# Computed mutational analysis of a nanobody against a Nudix hydrolase domain-containing protein

The target was a Nudix hydrolase domain-containing protein from Candidatus Magasanikbacteria.

Target sequence: MTEKDLPKLKYDAGAIVINKKTRAIALIKMHHNVWGFPKGGIKENESTLNAAKREVYEETGIKEVEVIAELPPYQRPNSYKLDERLNINMYIFETDEDDLKPVGYDIAEVKWVAIEDVPATLTMTEDIDFFMEVRHKII

Starting nanobody, numbered sequentially along the chain: QVQLVESGGGLVQPGGRLRLSCAASGFPGKISLMQWYRQSPGTERELVAAILLKVGRPDYGDSVKGRFTISRDNAKTTVYLEMNSLKPEDTATYYCSAMRSSVDYWGRGTQVTVSS

A model of the two together, with the target as the first chain:
């Protein structure tokens, strides 16, 4: 198997966003009925941290975050383009903000989800596996 | 152990049809995406079809759209490729693929030959 035979790799950044008061996690629903973490493509000359903050703002409306941790990256299929693979750089953010108001038009829904309900809410198996791997760092 | 087992390949005349199966077993958890690739001698592997298992959303390569249909049976963790209106250029080894924990898994392939 050569590199030319593998799916095209796209680099994303995002976060597990924790409500400081409730400890609920912000999840987003895309228009193709896939629930996931807020994330998206890293722009040219943009750090992974800045990309994660920007995507969180764009997809949830949460602007002010405390950076708690940088997590190991993980991969999964791009749910929009099934011939692509995402490499997702993730952070843990905490916020005092409660209001979820996506700025863009590419998000169908955004909500706070209790930690125990996150695995059942996430659509992609790789997102679930990643969450279960790192959930001990969320407390 | 993790396995992807393809079946259903064979020799068929132009305009004919075949149904490929790929059964997944031994994975430590659920699989999000299963795919069919094909490769002819002297060419690079080409995506044929893919399906998101949980939601049932398919995707197809341009050269097979409208002729091939991918489907799933989640109870068996199996995907199918219905190939209709087969052409000589569809001749290839067809590979099933899945991803788990950032590792790509491949079946051994099944040969499809379309010729008079």
């Amino acid at each position: 198997m050569t590199e030319k035979d593998l799916p095209k790799l796209k680099y994303d950044a995002g976060a597990i966003v924790i409500n400081k008061k409730t400890r609920a996690i912000a999840l987003i629903k895309m228009h193709h009925n896939v629930w996931g973490f807020p994330k998206g493509g890293i722009k040219e000359n943009e750090s992974t941290l800045n990309a994660a903050k920007r995507e969180v703002y764009e997809e949830t409306g949460i602007k002010e975050v405390e950076v708690i941790a940088e997590l190991p990256p993980y991969q999964r299929p791009n749910s929009y383009k099934l011939d692509e693979r995402l490499n997702i750089n993730m952070y843990i953010f905490e916020t005092d903000e409660d209001d979820l108001k996506p700025v863009g038009y590419d998000i169908a829904e955004v909500k706070w989800v209790a930690i125990e309900d996150v695995p059942a809410t996430l659509t992609m198996t790789e997102d679930i596996d990643f969450f279960m791997e790192v959930r001990h760092k969320i407390i | 152990q993790v396995q992807l087992v393809e079946s259903g390949g064979g020799l068929v005349q132009p305009g004919g049809r075949l149904r490929l199966s790929c059964a997944a077993s031994g994975f430590p958890g659920k699989i999000s995406l299963m795919q069919w690739y094909r490769q002819s001698p002297g060419t690079e592997r080409e995506l044929v079809a893919a399906i998101l298992l949980k939601v049932g959303r398919p995707d197809y390569g341009d050269s097979v759209k409208g002729r091939f249909t991918i489907s799933r049976d989640n109870a068996k963790t199996t995907v199918y490729l219905e190939m209709n209106s087969l052409k000589p250029e569809d001749t290839a080894t067809y590979y099933c693929s899945a991803m788990r924990s950032s590792v790509d898994y491949w079946g051994r392939g099944t040969q499809v030959t379309v010729s008079s």

All structures and outcomes given here were computed, not measured: each effect came from comparing a model's assessment of the variant's interface with that of its parent design.

## 1. Leu52→Trp

Variant Leu52→Trp, modelled against the target, showed a predicted loss in affinity, and Leu52 was retained. This CDR2 residue of the binder had made nonpolar contact with Ser79, Leu82 and Met124, all in target loops. The model gave no reliable placement for Trp52, so its new contacts could not be read. The much larger indole may have been too bulky for the space that leucine had filled.

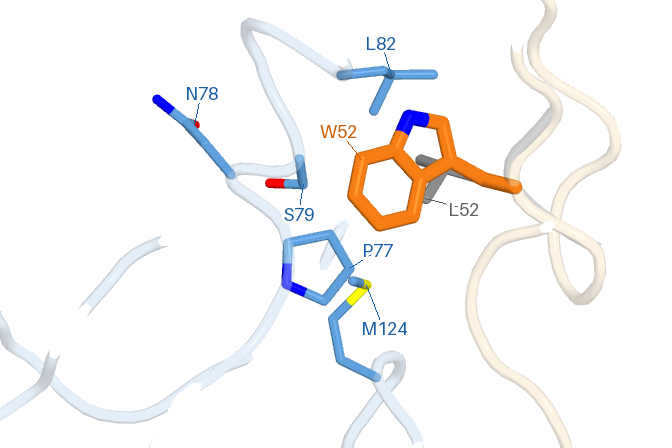
Close-up of Leu52→Trp laid onto the earlier design's pose, with the old side chain in gray, the new one in orange and target residues including Ser79, Leu82 and Met124 in blue. The close-ups each come from a single predicted structure, whose polar contacts are dashed; a bond that most other predictions lack is treated as absent in the text.

## 2. Ile31→Leu

With Ile31→Leu, predicted binding improved greatly, and Leu31 entered the working design. The residue sits in CDR1, and both side chains made only marginal contact with the target's Thr125. The listed changes lay elsewhere: the binder's Ser32 now touched Met124, Val55 touched Asn33 and Arg57 touched Tyr80, while Arg45 lost its contact with Asp5 and Lys54 its hydrogen bond to the backbone of Leu122. Leucine differs from isoleucine only in the branching of its side chain, so the benefit was probably indirect, through small adjustments across the interface.

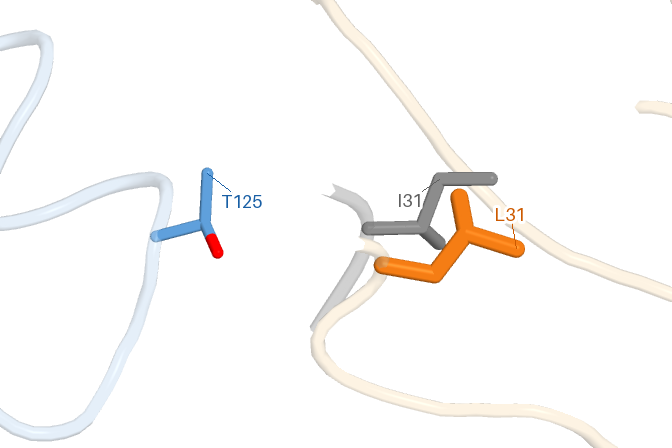
Close-up of Ile31→Leu beside the target's Thr125.

## 3. Leu52→His

The predicted effect of Leu52→His on binding was strongly unfavorable, and the working design kept Leu52. His52 still touched the target's Met124 but lost Ser79 and Leu82. Nearby in CDR2, Arg57 also lost its contact with Tyr80 and its hydrogen bond to that residue's backbone. A plausible reason is that the more polar imidazole was a poor substitute for leucine beside Leu82 and Met124.

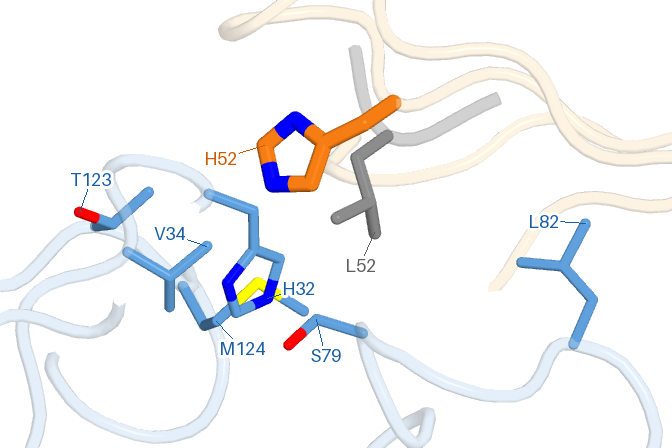
Close-up of Leu52→His, with target residues including Ser79, Leu82 and Met124.

## 4. Leu52→Ala

As a variant of the working design, Leu52→Ala was predicted to be a much weaker binder of the target, and it was not carried forward. Leu52 had covered Ser79, Leu82 and Met124. The model did not place Ala52 reliably, so no contacts could be assigned to it. Alanine keeps the nonpolar character but has little side chain, and the likely cost was the loss of the volume that leucine had supplied.

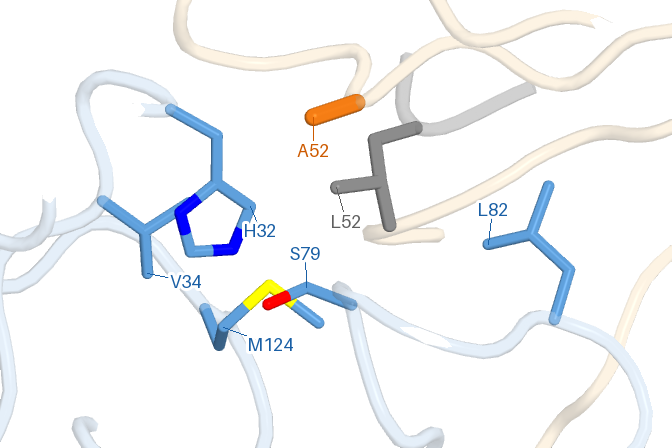
Close-up of Leu52→Ala, with target residues including Ser79, Leu82 and Met124.

## 5. Ser32→Lys

Variant Ser32→Lys, modelled against the target, showed a large predicted loss in affinity, and Ser32 stayed. In CDR1, the serine side chain had hydrogen-bonded to the backbone and side chain of Thr125 and to Glu126, at the start of a target helix, and had also touched Met124. Lys32 had no dependable modelled position. Its positive charge might have been expected to suit Glu126, yet the long, flexible side chain was probably a poor replacement for a small hydroxyl group held close to the helix.

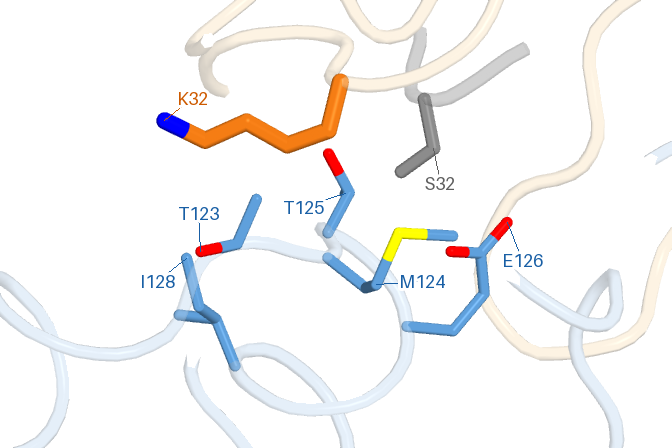
Close-up of Ser32→Lys, with target residues including Met124, Thr125 and Glu126.

## 6. Met99→Phe

With Met99→Phe, predicted binding improved, and Phe99 joined Leu31 in the working design. Met99, in CDR3, had rested against Arg76, Pro77 and Arg85 on the target's strands. Phe99 kept Pro77 and Arg85, gave up Arg76, and added Gln75 and Glu126. The flat aromatic ring may have suited this mixed surface, where a proline lies among the longer side chains, better than the flexible methionine did.

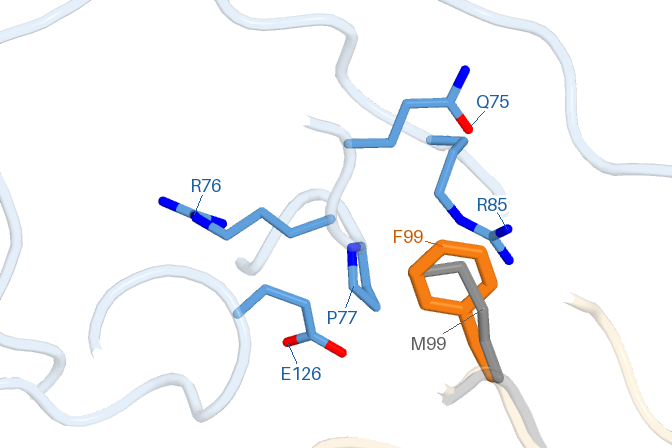
Close-up of Met99→Phe, with the target's Gln75, Arg76, Pro77, Arg85 and Glu126.

## 7. Arg100→Leu

The predicted effect of Arg100→Leu on binding was strongly unfavorable, and Arg100 was kept. This CDR3 arginine had formed a salt bridge with Asp129 in the target helix. Leu100 had no lasting contact with the target, and Ser32 of the binder lost its contact with Met124 and its hydrogen bonds to Thr125. Leucine carries no charge to pair with Asp129, which probably accounts for much of the loss.

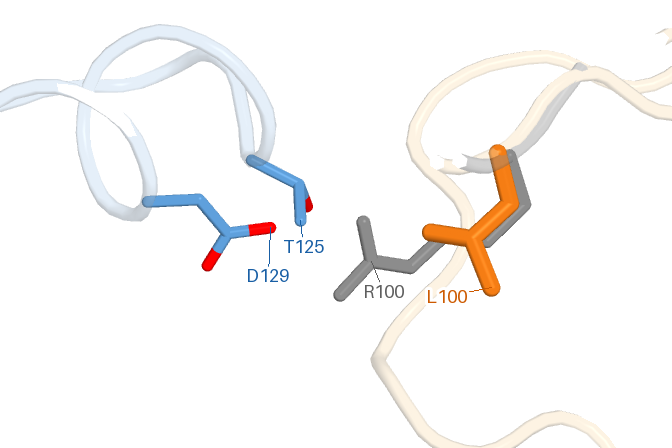
Close-up of Arg100→Leu, with the target's Thr125 and Asp129.

## 8. Ser32→Lys, with Phe99 present

As a variant of the working design, which now carried Phe99, Ser32→Lys was predicted to be a much weaker binder of the target, and Ser32 was retained. The serine had made the same contacts as before, with Met124, Thr125 and Glu126, and once more Lys32 could not be placed with confidence. The matching result in both backgrounds suggests that the demand for a small polar group here did not depend on whether position 99 held methionine or phenylalanine.

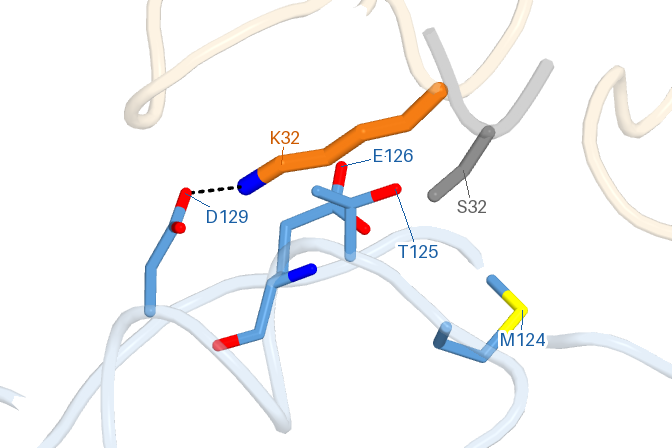
Close-up of Ser32→Lys in the design carrying Phe99, with the target's Met124, Thr125, Glu126 and Asp129.

## 9. Leu31→Tyr

Variant Leu31→Tyr, modelled against the target, showed a large predicted loss in affinity, and Leu31 stayed. Leu31 had only grazed Thr125, and Tyr31 held no lasting contact at all. Elsewhere, Lys54 gained a hydrogen bond to the backbone of Leu122 and Phe99 touched Arg76, but Arg57 lost both its contact with Tyr80 and its hydrogen bond to that residue's backbone. Tyrosine's larger, more polar side chain may have disturbed the surrounding interface, though the contacts alone do not account for so large an effect.

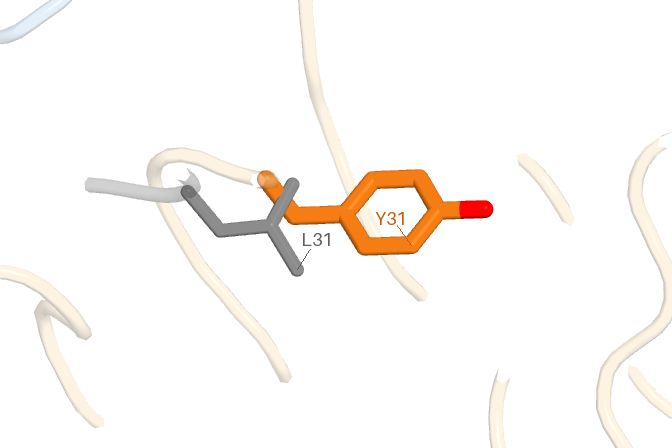
Close-up of Leu31→Tyr, with no target residue near enough to be drawn.

## 10. Arg57→Tyr

With Arg57→Tyr, predicted binding improved, and Tyr57 was carried forward alongside Leu31 and Phe99. Arg57, in CDR2, had lain against His32 and Tyr80 in target loops, and its side chain had hydrogen-bonded to the backbones of Ser79 and Tyr80. Tyr57 kept the contacts with His32 and Tyr80 but lost those hydrogen bonds. An aromatic ring beside two aromatic target residues probably more than made up for them.

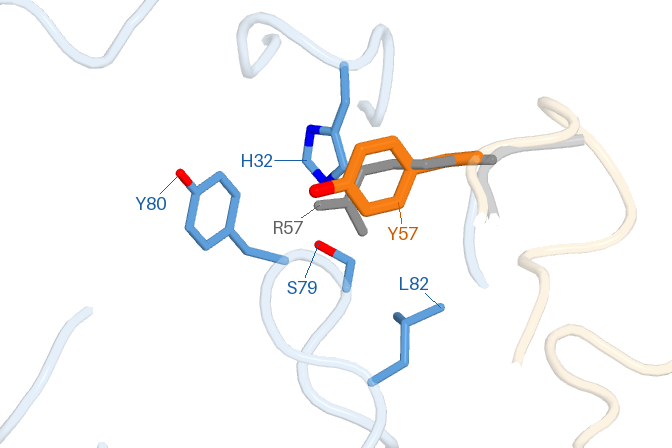
Close-up of Arg57→Tyr, with the target's His32, Ser79, Tyr80 and Leu82.

## 11. Lys54→Asp

The predicted effect of Lys54→Asp on binding was close to null, and the working design kept Lys54. Both side chains, in CDR2, touched Thr123 in a target loop. The mutation reversed the charge without a clear gain or loss, which suggests that charge mattered little at this position.

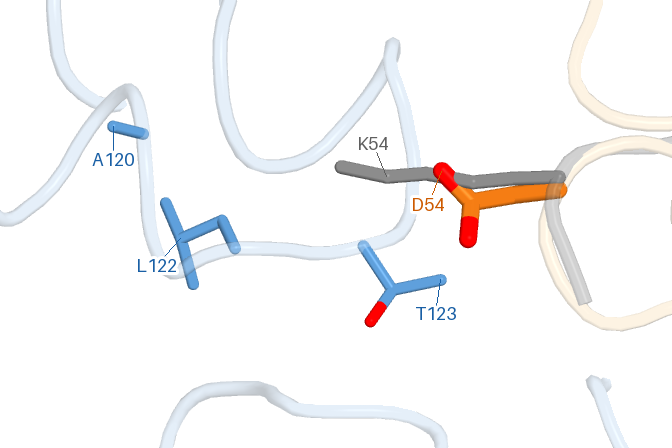
Close-up of Lys54→Asp, with the target's Ala120, Leu122 and Thr123.

## 12. Leu33→Phe

As a variant of the working design, Leu33→Phe was predicted to be a much weaker binder of the target, and Leu33 was retained. In CDR1, Leu33 had made nonpolar contact with Pro77 and Leu82, and Phe33 touched the same two residues. The contacts therefore do not explain the loss. The bulkier ring may have fitted less comfortably in the same space.

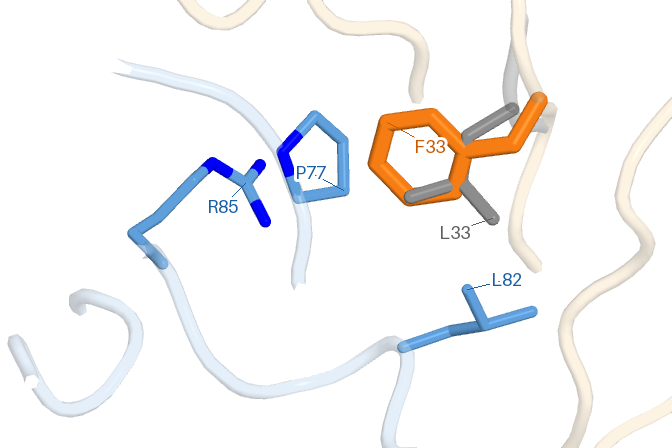
Close-up of Leu33→Phe, with the target's Pro77, Leu82 and Arg85.

## 13. Phe99→Met

Variant Phe99→Met, modelled against the target, showed a predicted loss in affinity, and Phe99 stayed. This mutation restored the original CDR3 residue in a background that now held Tyr57. Met99 kept Pro77, Arg85 and Glu126 and exchanged Gln75 for Arg76. The number of neighbors was unchanged, so the loss more likely reflected the missing aromatic ring than a smaller set of contacts.

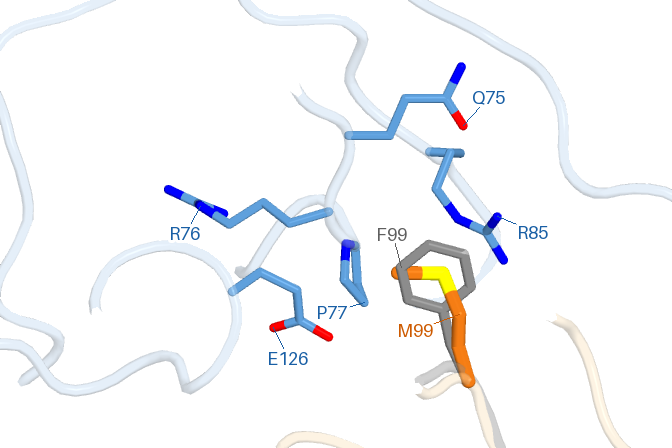
Close-up of Phe99→Met, with the target's Gln75, Arg76, Pro77, Arg85 and Glu126.

## 14. Val103→Glu

With Val103→Glu, predicted binding held about steady, and Val103 was kept. Although the residue belongs to CDR3, neither valine nor glutamate made a lasting contact with the target. The added negative charge probably lay too far from the target to matter much.

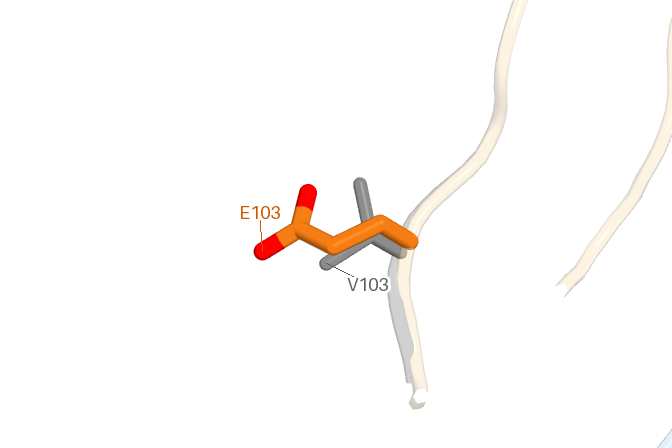
Close-up of Val103→Glu, with no target residue near enough to be drawn.

## 15. Phe99→Tyr

The predicted effect of Phe99→Tyr on binding was close to null, and Phe99 remained in place. Tyr99 touched Arg76, Pro77, Arg85 and Glu126, the same neighbors as Met99 in the same background, yet it was predicted to perform about as well as phenylalanine. The shared aromatic ring is the likeliest reason, with the added hydroxyl making little difference.

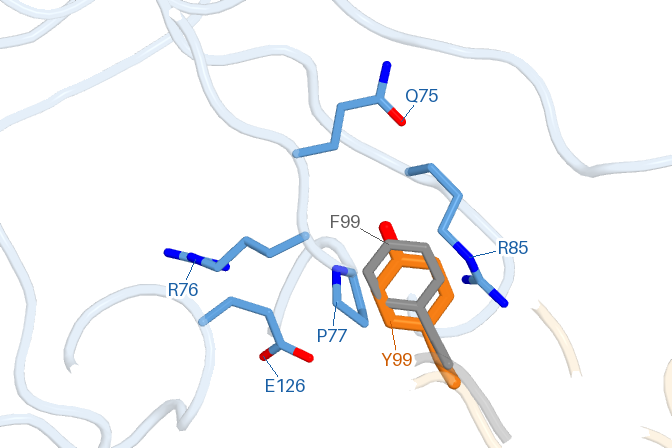
Close-up of Phe99→Tyr, with the target's Gln75, Arg76, Pro77, Arg85 and Glu126.

## Final design

The best design combined Ile31→Leu, Met99→Phe and Arg57→Tyr, and was predicted to bind far better than the starting nanobody.

Final sequence: QVQLVESGGGLVQPGGRLRLSCAASGFPGKLSLMQWYRQSPGTERELVAAILLKVGYPDYGDSVKGRFTISRDNAKTTVYLEMNSLKPEDTATYYCSAFRSSVDYWGRGTQVTVSS

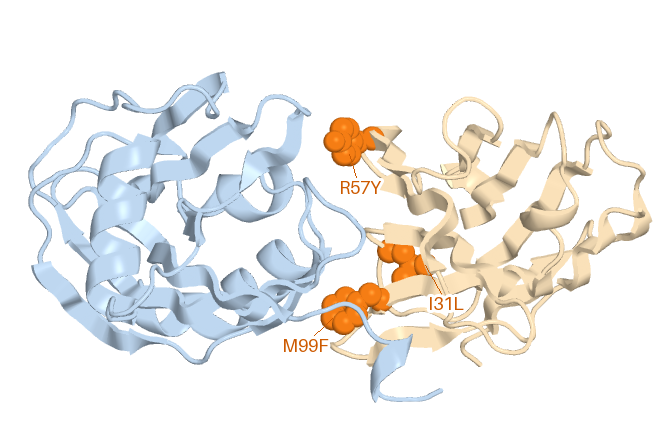
The whole final complex, with the target in pale blue, the binder in pale orange and the side chains that differ from the start as orange spheres.

## What this target favors in a binder

The predictions favored a compact nonpolar center. At position 52, leucine outranked tryptophan, histidine and alanine beside Ser79, Leu82 and Met124, which argues for a mid-sized nonpolar side chain. At position 33, leucine was preferred to phenylalanine against Pro77 and Leu82, although the contacts did not show why. Position 31 favored leucine over both isoleucine and tyrosine despite its slight contact with the target, so a residue at the edge of an interface can still matter.

Aromatic side chains were favored at two sites. At position 99, phenylalanine and tyrosine were about equal, and both were favored over methionine, near Pro77 and Arg85. At position 57, tyrosine was preferred to arginine beside His32 and Tyr80, even at the cost of hydrogen bonds.

The target's helix called for specific polar partners. Position 32 favored a small hydroxyl side chain near Thr125 and Glu126, and lysine was strongly disfavored there. Position 100 favored arginine opposite Asp129, and an uncharged leucine was costly. In the final model, Asp104 also paired with the target's Arg85, but no mutation tested that salt bridge.

Positions 54 and 103 tolerated a change of charge with little predicted effect, which leaves them freer to vary. The changes to avoid were oversized, undersized or more polar replacements at position 52, added bulk at positions 31 and 33, and the loss of the polar partners facing the helix.